Mutating a nanobody against a YCII-related domain-containing protein from Solirubrobacterales

Target sequence: MPSFLFSFRAPRDYAPTADTRADWNGFFQGLSPHLEDIGNPIFSRQSVGETGGATVLGGYTLINAGSLEEARELAAGCPLVTRGGGVEIGEITPLSEMPGATRAGSQTTTA

Starting nanobody: DVQLQASGGGSVQAGGSLRLSCVASQNISRFILTGWYRQVPGSQRERVALIFKDDIDYAGSVEGRFTISRDNAKNSIYLQMNNLKPEDSAVYYCRAVTNKGYWGQGTQVTVSS

A model of the two together, with the target as the first chain:
Amino acid sequence: MPSFLFSFRAPRDYAPTADTRADWNGFFQGLSPHLEDIGNPIFSRQSVGETGGATVLGGYTLINAGSLEEARELAAGCPLVTRGGGVEIGEITPLSEMPGATRAGSQTTTA
Amino acid sequence: DVQLQASGGGSVQAGGSLRLSCVASQNISRFILTGWYRQVPGSQRERVALIFKDDIDYAGSVEGRFTISRDNAKNSIYLQMNNLKPEDSAVYYCRAVTNKGYWGQGTQVTVSS
């Protein structure tokens, strides 16, 4: 089953409250059968190069879903979506499935 | 790595009761989420009951009939199923998340009308 990264994009003034905690709990309960890794919040960050605009990296979750569209539907309940943030969703391609002679899918020194 | 071993399934007549057990290979106080899902052939696994941090959540179809609990000393999660109905027939899977998610192997529940 394909894996997807949920990269949580928070507004710069985002702060946890009792209400946001309840919303996050409900979100993760709804994700429960799909969780590969519930992930962690991220509070300290830096950037190199062009990485974004009005939102910041606030955390991540790894999930399993049948398609990118299913992953998008699962992400729609994220509390950040109604609070000036959102979720950037990526389908993960394992290195072992990368094409070409320079691919590091054999777990060589680049891994 | 966490192993989960579910047991307690079986056959029972409608209106009967069963108690499912799930034993974890690690201290369950480390789990952020624990609970039970069920599956009938050809369907996706559906939520039955979850403990997430301090919150307990039940599927509407089982609320009032099923009770989830934990015993940290025995590294066990339980599902007490009362007033069973034929539509409760399924394979029941325990679920646990430390950060990584784990499934048990499942235990069959069959309810005769």

The site comprised a helical stretch of the target, including Asn25, Phe28, Gln29, Ser32 and Pro33, and the following loop around Asp37 and Ile38. The nanobody's CDR2 faced the helical part, CDR3 ran along the loop, and CDR1 and the framework added contacts. Numbering is sequential along each chain rather than by an antibody scheme.

Nothing here was measured: the structures were computed, and every binding outcome was inferred from them. Each step mutated the template, meaning the best nanobody so far, and was compared with it.

Step 1. With N99Q in CDR3, the nanobody was predicted to bind more tightly, and this became the template. Asn99 had hydrogen-bonded to the target's backbone at Ile38 and Gly39. Gln99 kept those bonds, traded packing on Ile38 for packing on Asp37, and added hydrogen bonds to Asp37 and Asn40. The extra methylene probably gave the amide the reach it needed.

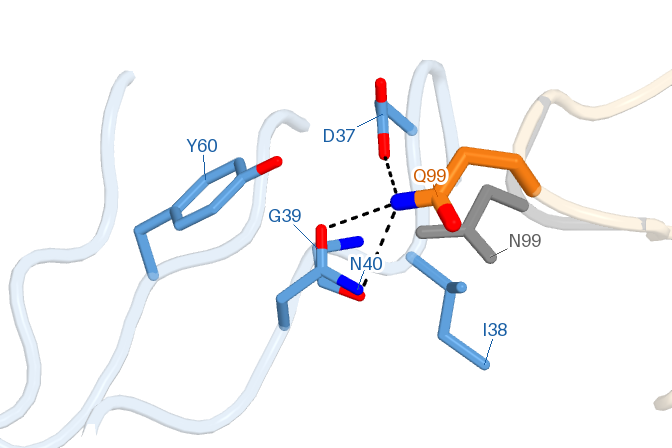
N99Q near target Asp37, Ile38, Gly39 and Asn40, with the old side chain gray, the new one orange and the target's residues blue. Throughout, dashed lines are the polar contacts of just the one model drawn; the text follows the consensus of the predictions, so the two can differ.

Step 2. I32W, in CDR1, weakened predicted binding. Ile32 had rested against the target's Ile38, and Trp32 reached Phe28 as well. However, the nanobody's Phe52 lost its contact with Phe28, and Val97 its contact with Ile38, suggesting that the indole crowded its neighbors.

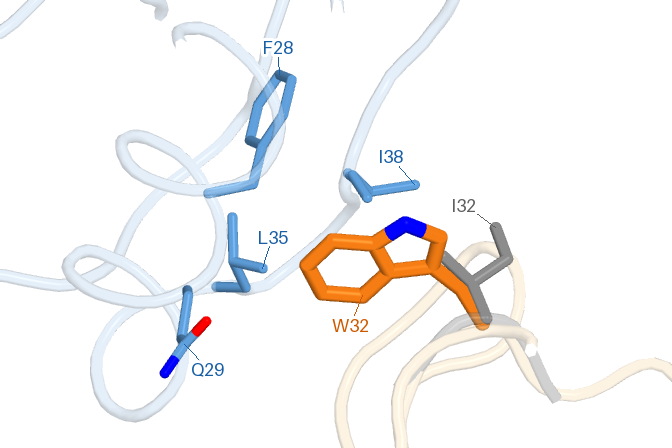
I32W beside target Phe28, Gln29, Leu35 and Ile38.

Step 3. The CDR2 mutant F52H was predicted to bind more weakly. Phe52 had lain across the target's Asn25, Phe28 and Gln29. Histidine gained a hydrogen bond to Gln29 but no longer touched Phe28, so a smaller, more polar ring seemed a poor trade for that aromatic packing.

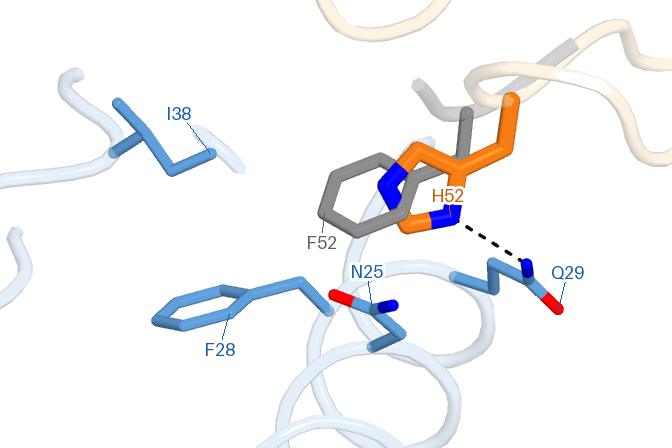
F52H with target Asn25, Phe28, Gln29 and Ile38.

Step 4. R95N in CDR3 gave weaker predicted binding. Arg95 had hydrogen-bonded to the target's backbone at Ser32 and Leu35, whereas Asn95 bonded only to Ser32. Arginine is long and carries several donors, which likely let it bridge carbonyls that asparagine could not span.

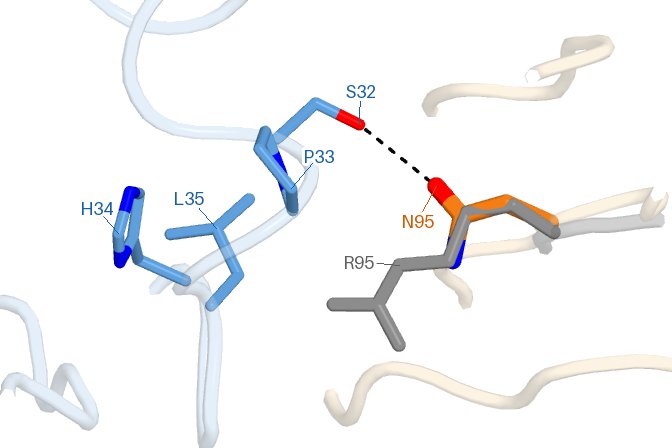
R95N near target Ser32, Pro33, His34 and Leu35.

Step 5. F52L/V97N/K100N was predicted to bind far more weakly, and no reliable complex emerged. The mutations removed the ring against the target's Phe28, put a polar group where Val97 had met Leu35 and Ile38, and neutralized a lysine that only grazed Glu36 and Asp37. Lost hydrophobic packing was a plausible cause, though the three effects could not be separated.

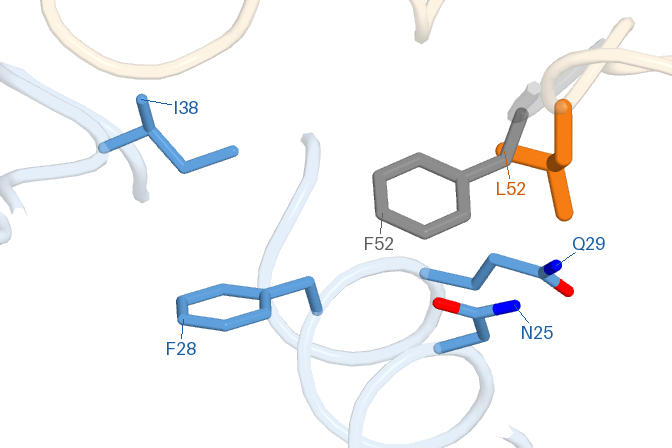
F52L, overlaid on the template's pose, with target Asn25, Phe28, Gln29 and Ile38.

Step 6. Q99R caused a large drop in predicted binding, leaving the nanobody without a dependable placement. Arginine might have been expected to pair with the target's Asp37, but it is bulkier than glutamine and its side chain cannot accept hydrogen bonds. It may not have fitted where Gln99 had engaged Asp37 through Asn40.

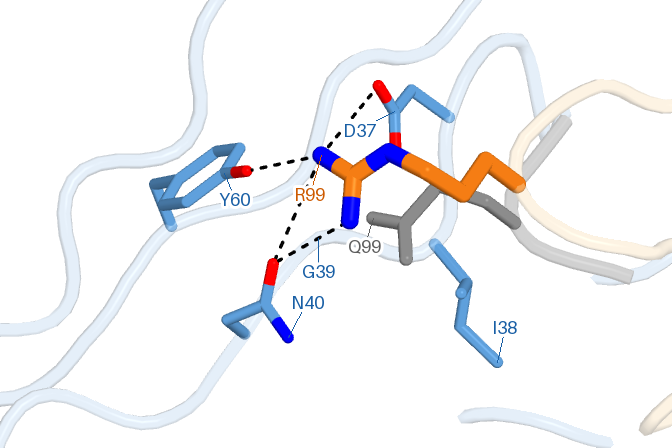
Q99R with target Asp37, Ile38, Gly39, Asn40 and Tyr60.

Step 7. I32F was predicted to bind more weakly. Like tryptophan, phenylalanine kept the contact with the target's Ile38 and added Phe28. This time no neighboring contacts disappeared, so the contacts alone did not explain the result.

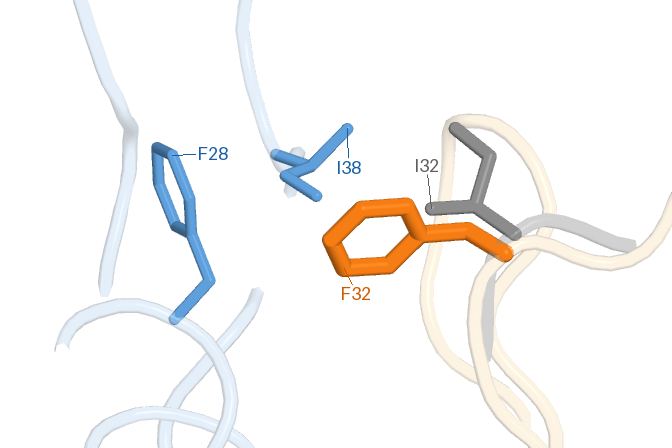
I32F next to target Phe28 and Ile38.

Step 8. T34I/F52Y/D57S tightened predicted binding and became the template. Position 34 in CDR1 made no consistent target contact before or after. Tyr52 preserved the packing on the target's Asn25, Phe28 and Gln29, while in CDR2 Ser57 formed a hydrogen bond to Gln29, which Asp57 had only brushed. That bond was the visible gain, but no single mutation could be credited.

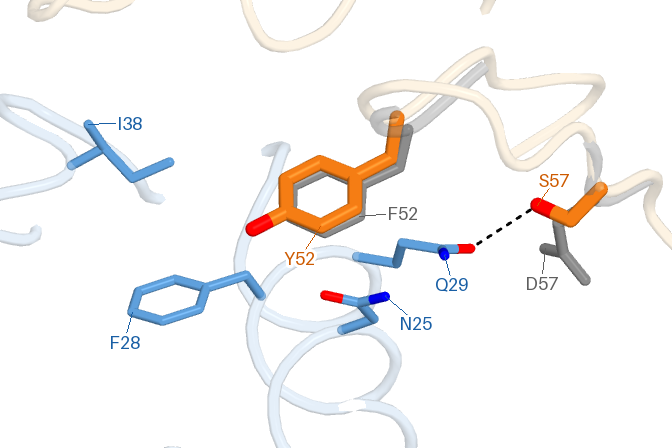
F52Y and D57S with target Asn25, Phe28, Gln29 and Ile38.

Step 9. For L50F/Y52W/Q99L, predicted binding was much weaker, and the docking was uncertain. Two CDR2 residues that lay against the target's Gln29 grew larger, while position 99 lost the amide that had bonded to Asp37 and Asn40. Crowding, lost hydrogen bonds or both could have been responsible.

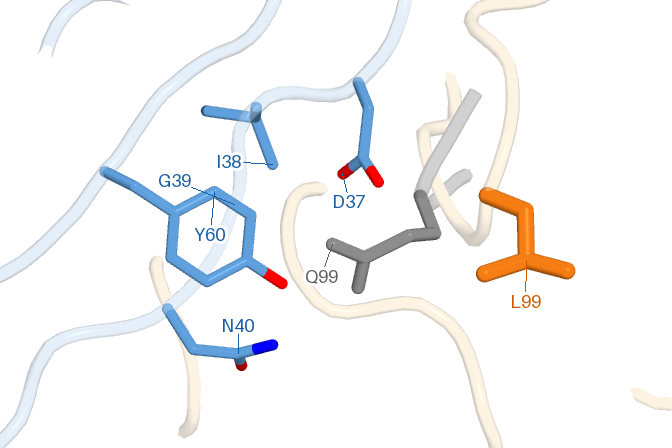
Q99L near target Asp37, Ile38, Gly39, Asn40 and Tyr60.

Step 10. L33T in CDR1 led to weaker predicted binding. Leu33 had packed against the target's Ser32, which the shorter threonine scarcely reached. The hydrogen bonds from the nanobody's Tyr37 to Ser32 and from Ser57 to Gln29 also vanished, so leucine may have helped seat the surrounding interface.

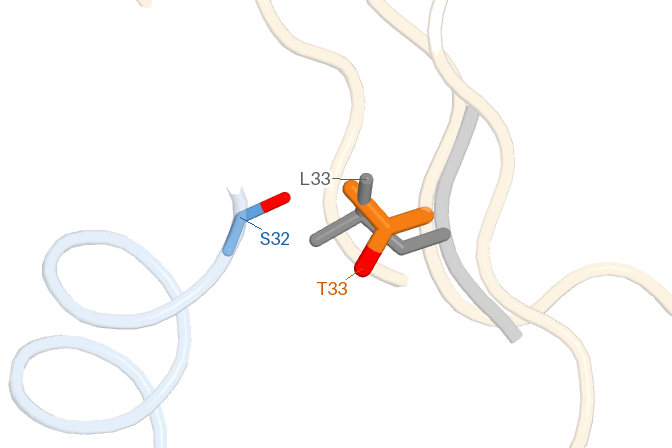
L33T beside target Ser32.

Step 11. The reversion Q99N was predicted to bind more weakly. Asn99 retained the bonds to the target's backbone and here also bonded to Asp37. It missed Asn40, however, and its packing shifted from Asp37 to Ile38. As in step 1, the longer amide appeared to fit better.

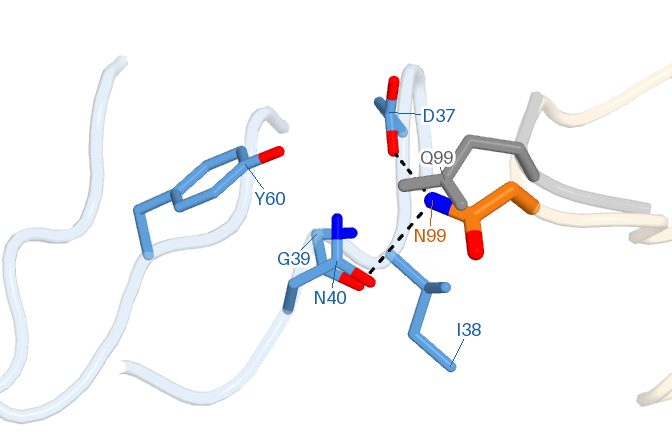
Q99N with target Asp37, Ile38, Gly39, Asn40 and Tyr60.

Step 12. Y52D alone sharply weakened predicted binding, and no convincing bound arrangement remained. A short, charged side chain replaced the ring that had covered the target's Asn25, Phe28 and Gln29. Aspartate offers little packing surface and is costly to bury, which probably made it unsuitable beside Phe28.

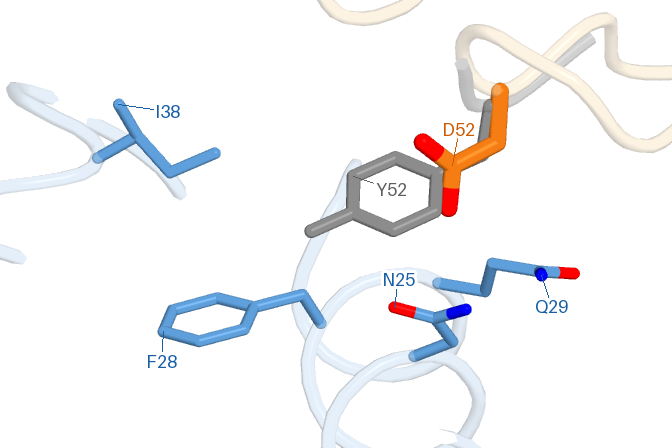
Y52D, overlaid on the template's pose, with target Asn25, Phe28, Gln29 and Ile38.

Step 13. D55L/R95D/Q99L was predicted to bind far more weakly, with no trustworthy pose. In the template, CDR2's Asp55 had bonded to the target's Asn25, Arg95 to the backbone of Ser32 and Leu35, and Gln99 to Asp37 and Asn40. None of the new side chains could reproduce those bonds, but their individual costs were unknown.

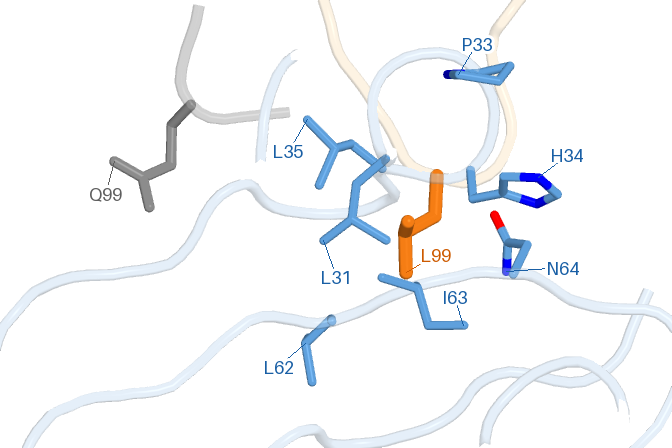
Q99L, overlaid on the template's pose, with target Leu31, Pro33, His34, Leu35 and Leu62.

Step 14. Predicted binding grew tighter with L50T, which was carried into the template. Leu50 had only packed against the target's Gln29, whereas threonine both packed and hydrogen-bonded there, apparently a better match for an amide. Ser57 lost its own bond to Gln29. Elsewhere, the nanobody's framework Gln44 gained a hydrogen bond to the target's Glu70, and Asp55 began packing on Asn25, so a small shift in fit may also have helped.

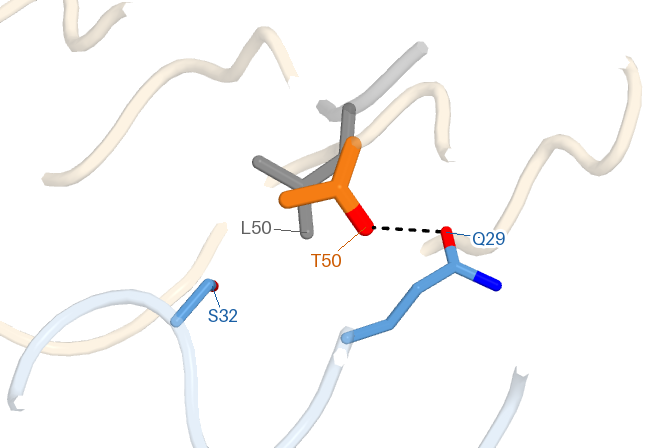
L50T near target Gln29 and Ser32.

Step 15. I56P in CDR2 was predicted to bind more weakly. Ile56 had made only marginal contact with the target's Gln29, and proline made no consistent contact. So small a loss explained little. Proline restricts the backbone and lacks an amide hydrogen, so it may have disturbed CDR2's shape.

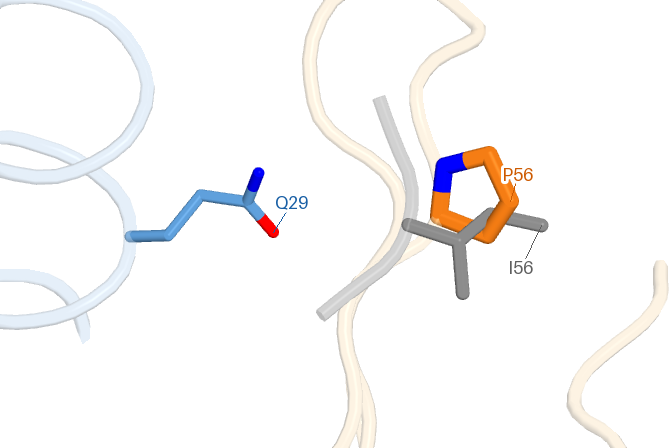
I56P with target Gln29.

Step 16. S57N/Q99S/G101W produced much weaker predicted binding and no well-defined complex. Ser57 had been only lightly touching the target's Gln29, but the other two positions held CDR3 against the target's loop. Serine at 99 was probably too short to bridge Asp37 and Asn40, and tryptophan may have obstructed the backbone hydrogen bond between Gly101 and the target's Glu36. Neither explanation was tested alone.

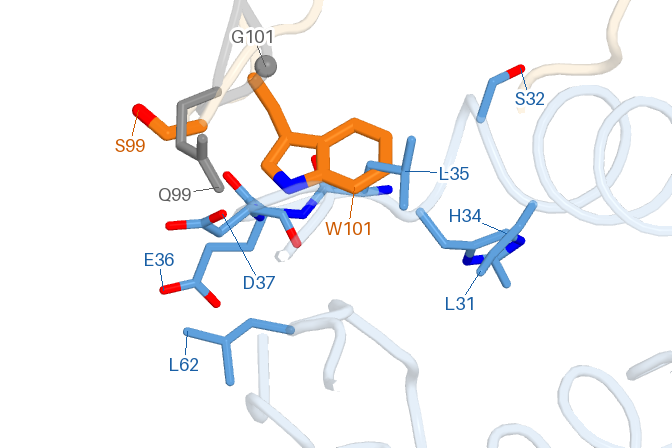
Q99S and G101W, overlaid on the template's pose, with target Leu35, Glu36 and Asp37.

Step 17. S57G left predicted binding about the same, and the template kept serine. Glycine replaced a faint contact with the target's Gln29 by a hydrogen bond from its own backbone. With Thr50 already engaging Gln29, the serine side chain seemed dispensable.

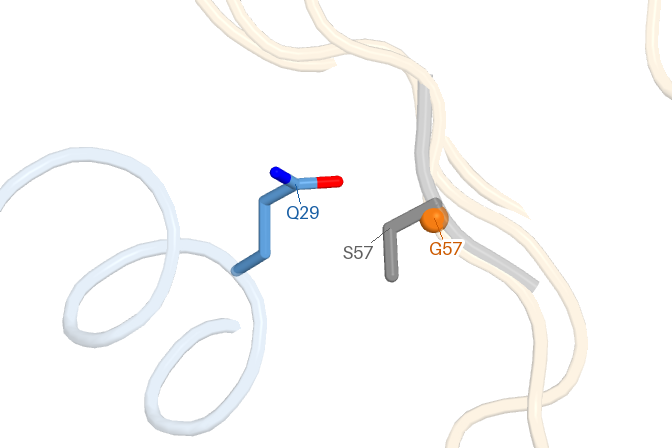
S57G beside target Gln29.

Step 18. Y52E/V97R/Q99L was predicted to bind far more weakly and could not be placed with confidence. Charged residues replaced Tyr52 and Val97, both of which had packed on the target's Ile38, and position 99 again lost its amide. The result was consistent with step 12, though it could not be pinned on one mutation.

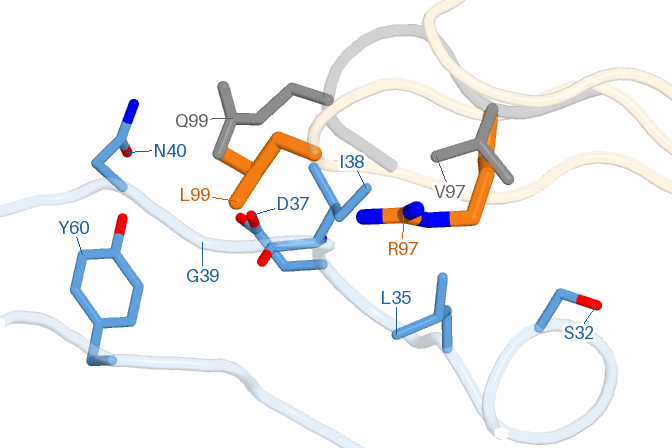
Q99L and V97R, overlaid on the template's pose, with target Leu35, Asp37, Ile38 and Asn40.

The best design was the template from step 14, carrying T34I/L50T/F52Y/D57S/N99Q. It was predicted to bind far more tightly than the starting nanobody, with a confidently modelled interface.

Final nanobody: DVQLQASGGGSVQAGGSLRLSCVASQNISRFILIGWYRQVPGSQRERVATIYKDDISYAGSVEGRFTISRDNAKNSIYLQMNNLKPEDSAVYYCRAVTQKGYWGQGTQVTVSS

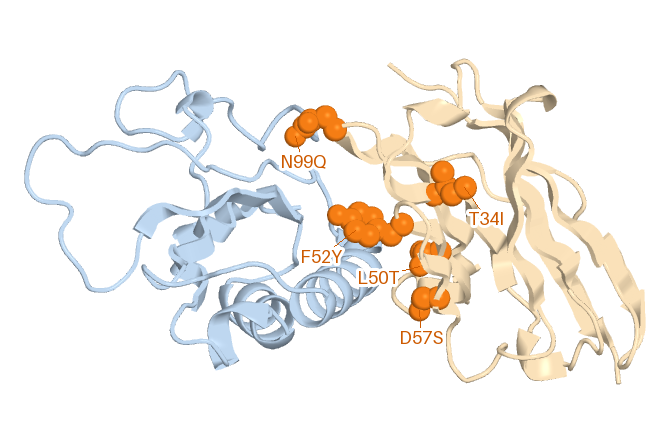
The final complex, with the target pale blue, the nanobody pale orange and side chains that differ from the start shown as orange spheres.

Against the target's helical stretch, the predictions favored phenylalanine or tyrosine at nanobody position 52 to cover Phe28, threonine at 50 to bond with Gln29, and leucine at 33 against Ser32. Position 95 did best with arginine, which reached the target's backbone from Ser32 to Leu35. Along the target's loop, they favored glutamine at 99, bonding to Asp37 and Asn40 while keeping the backbone bonds to Ile38 and Gly39.

The best model also kept the nanobody's Asp55 on Asn25, Val97 on Ile38 and Gly101 on Glu36, with framework Tyr37 and Trp103 against the target's Pro33, though none of these was mutated alone. Position 57 accepted serine or glycine. The predictions argued against aromatics at nanobody position 32, threonine at 33, histidine or aspartate at 52, proline at 56, asparagine at 95, and either asparagine or arginine in place of Gln99.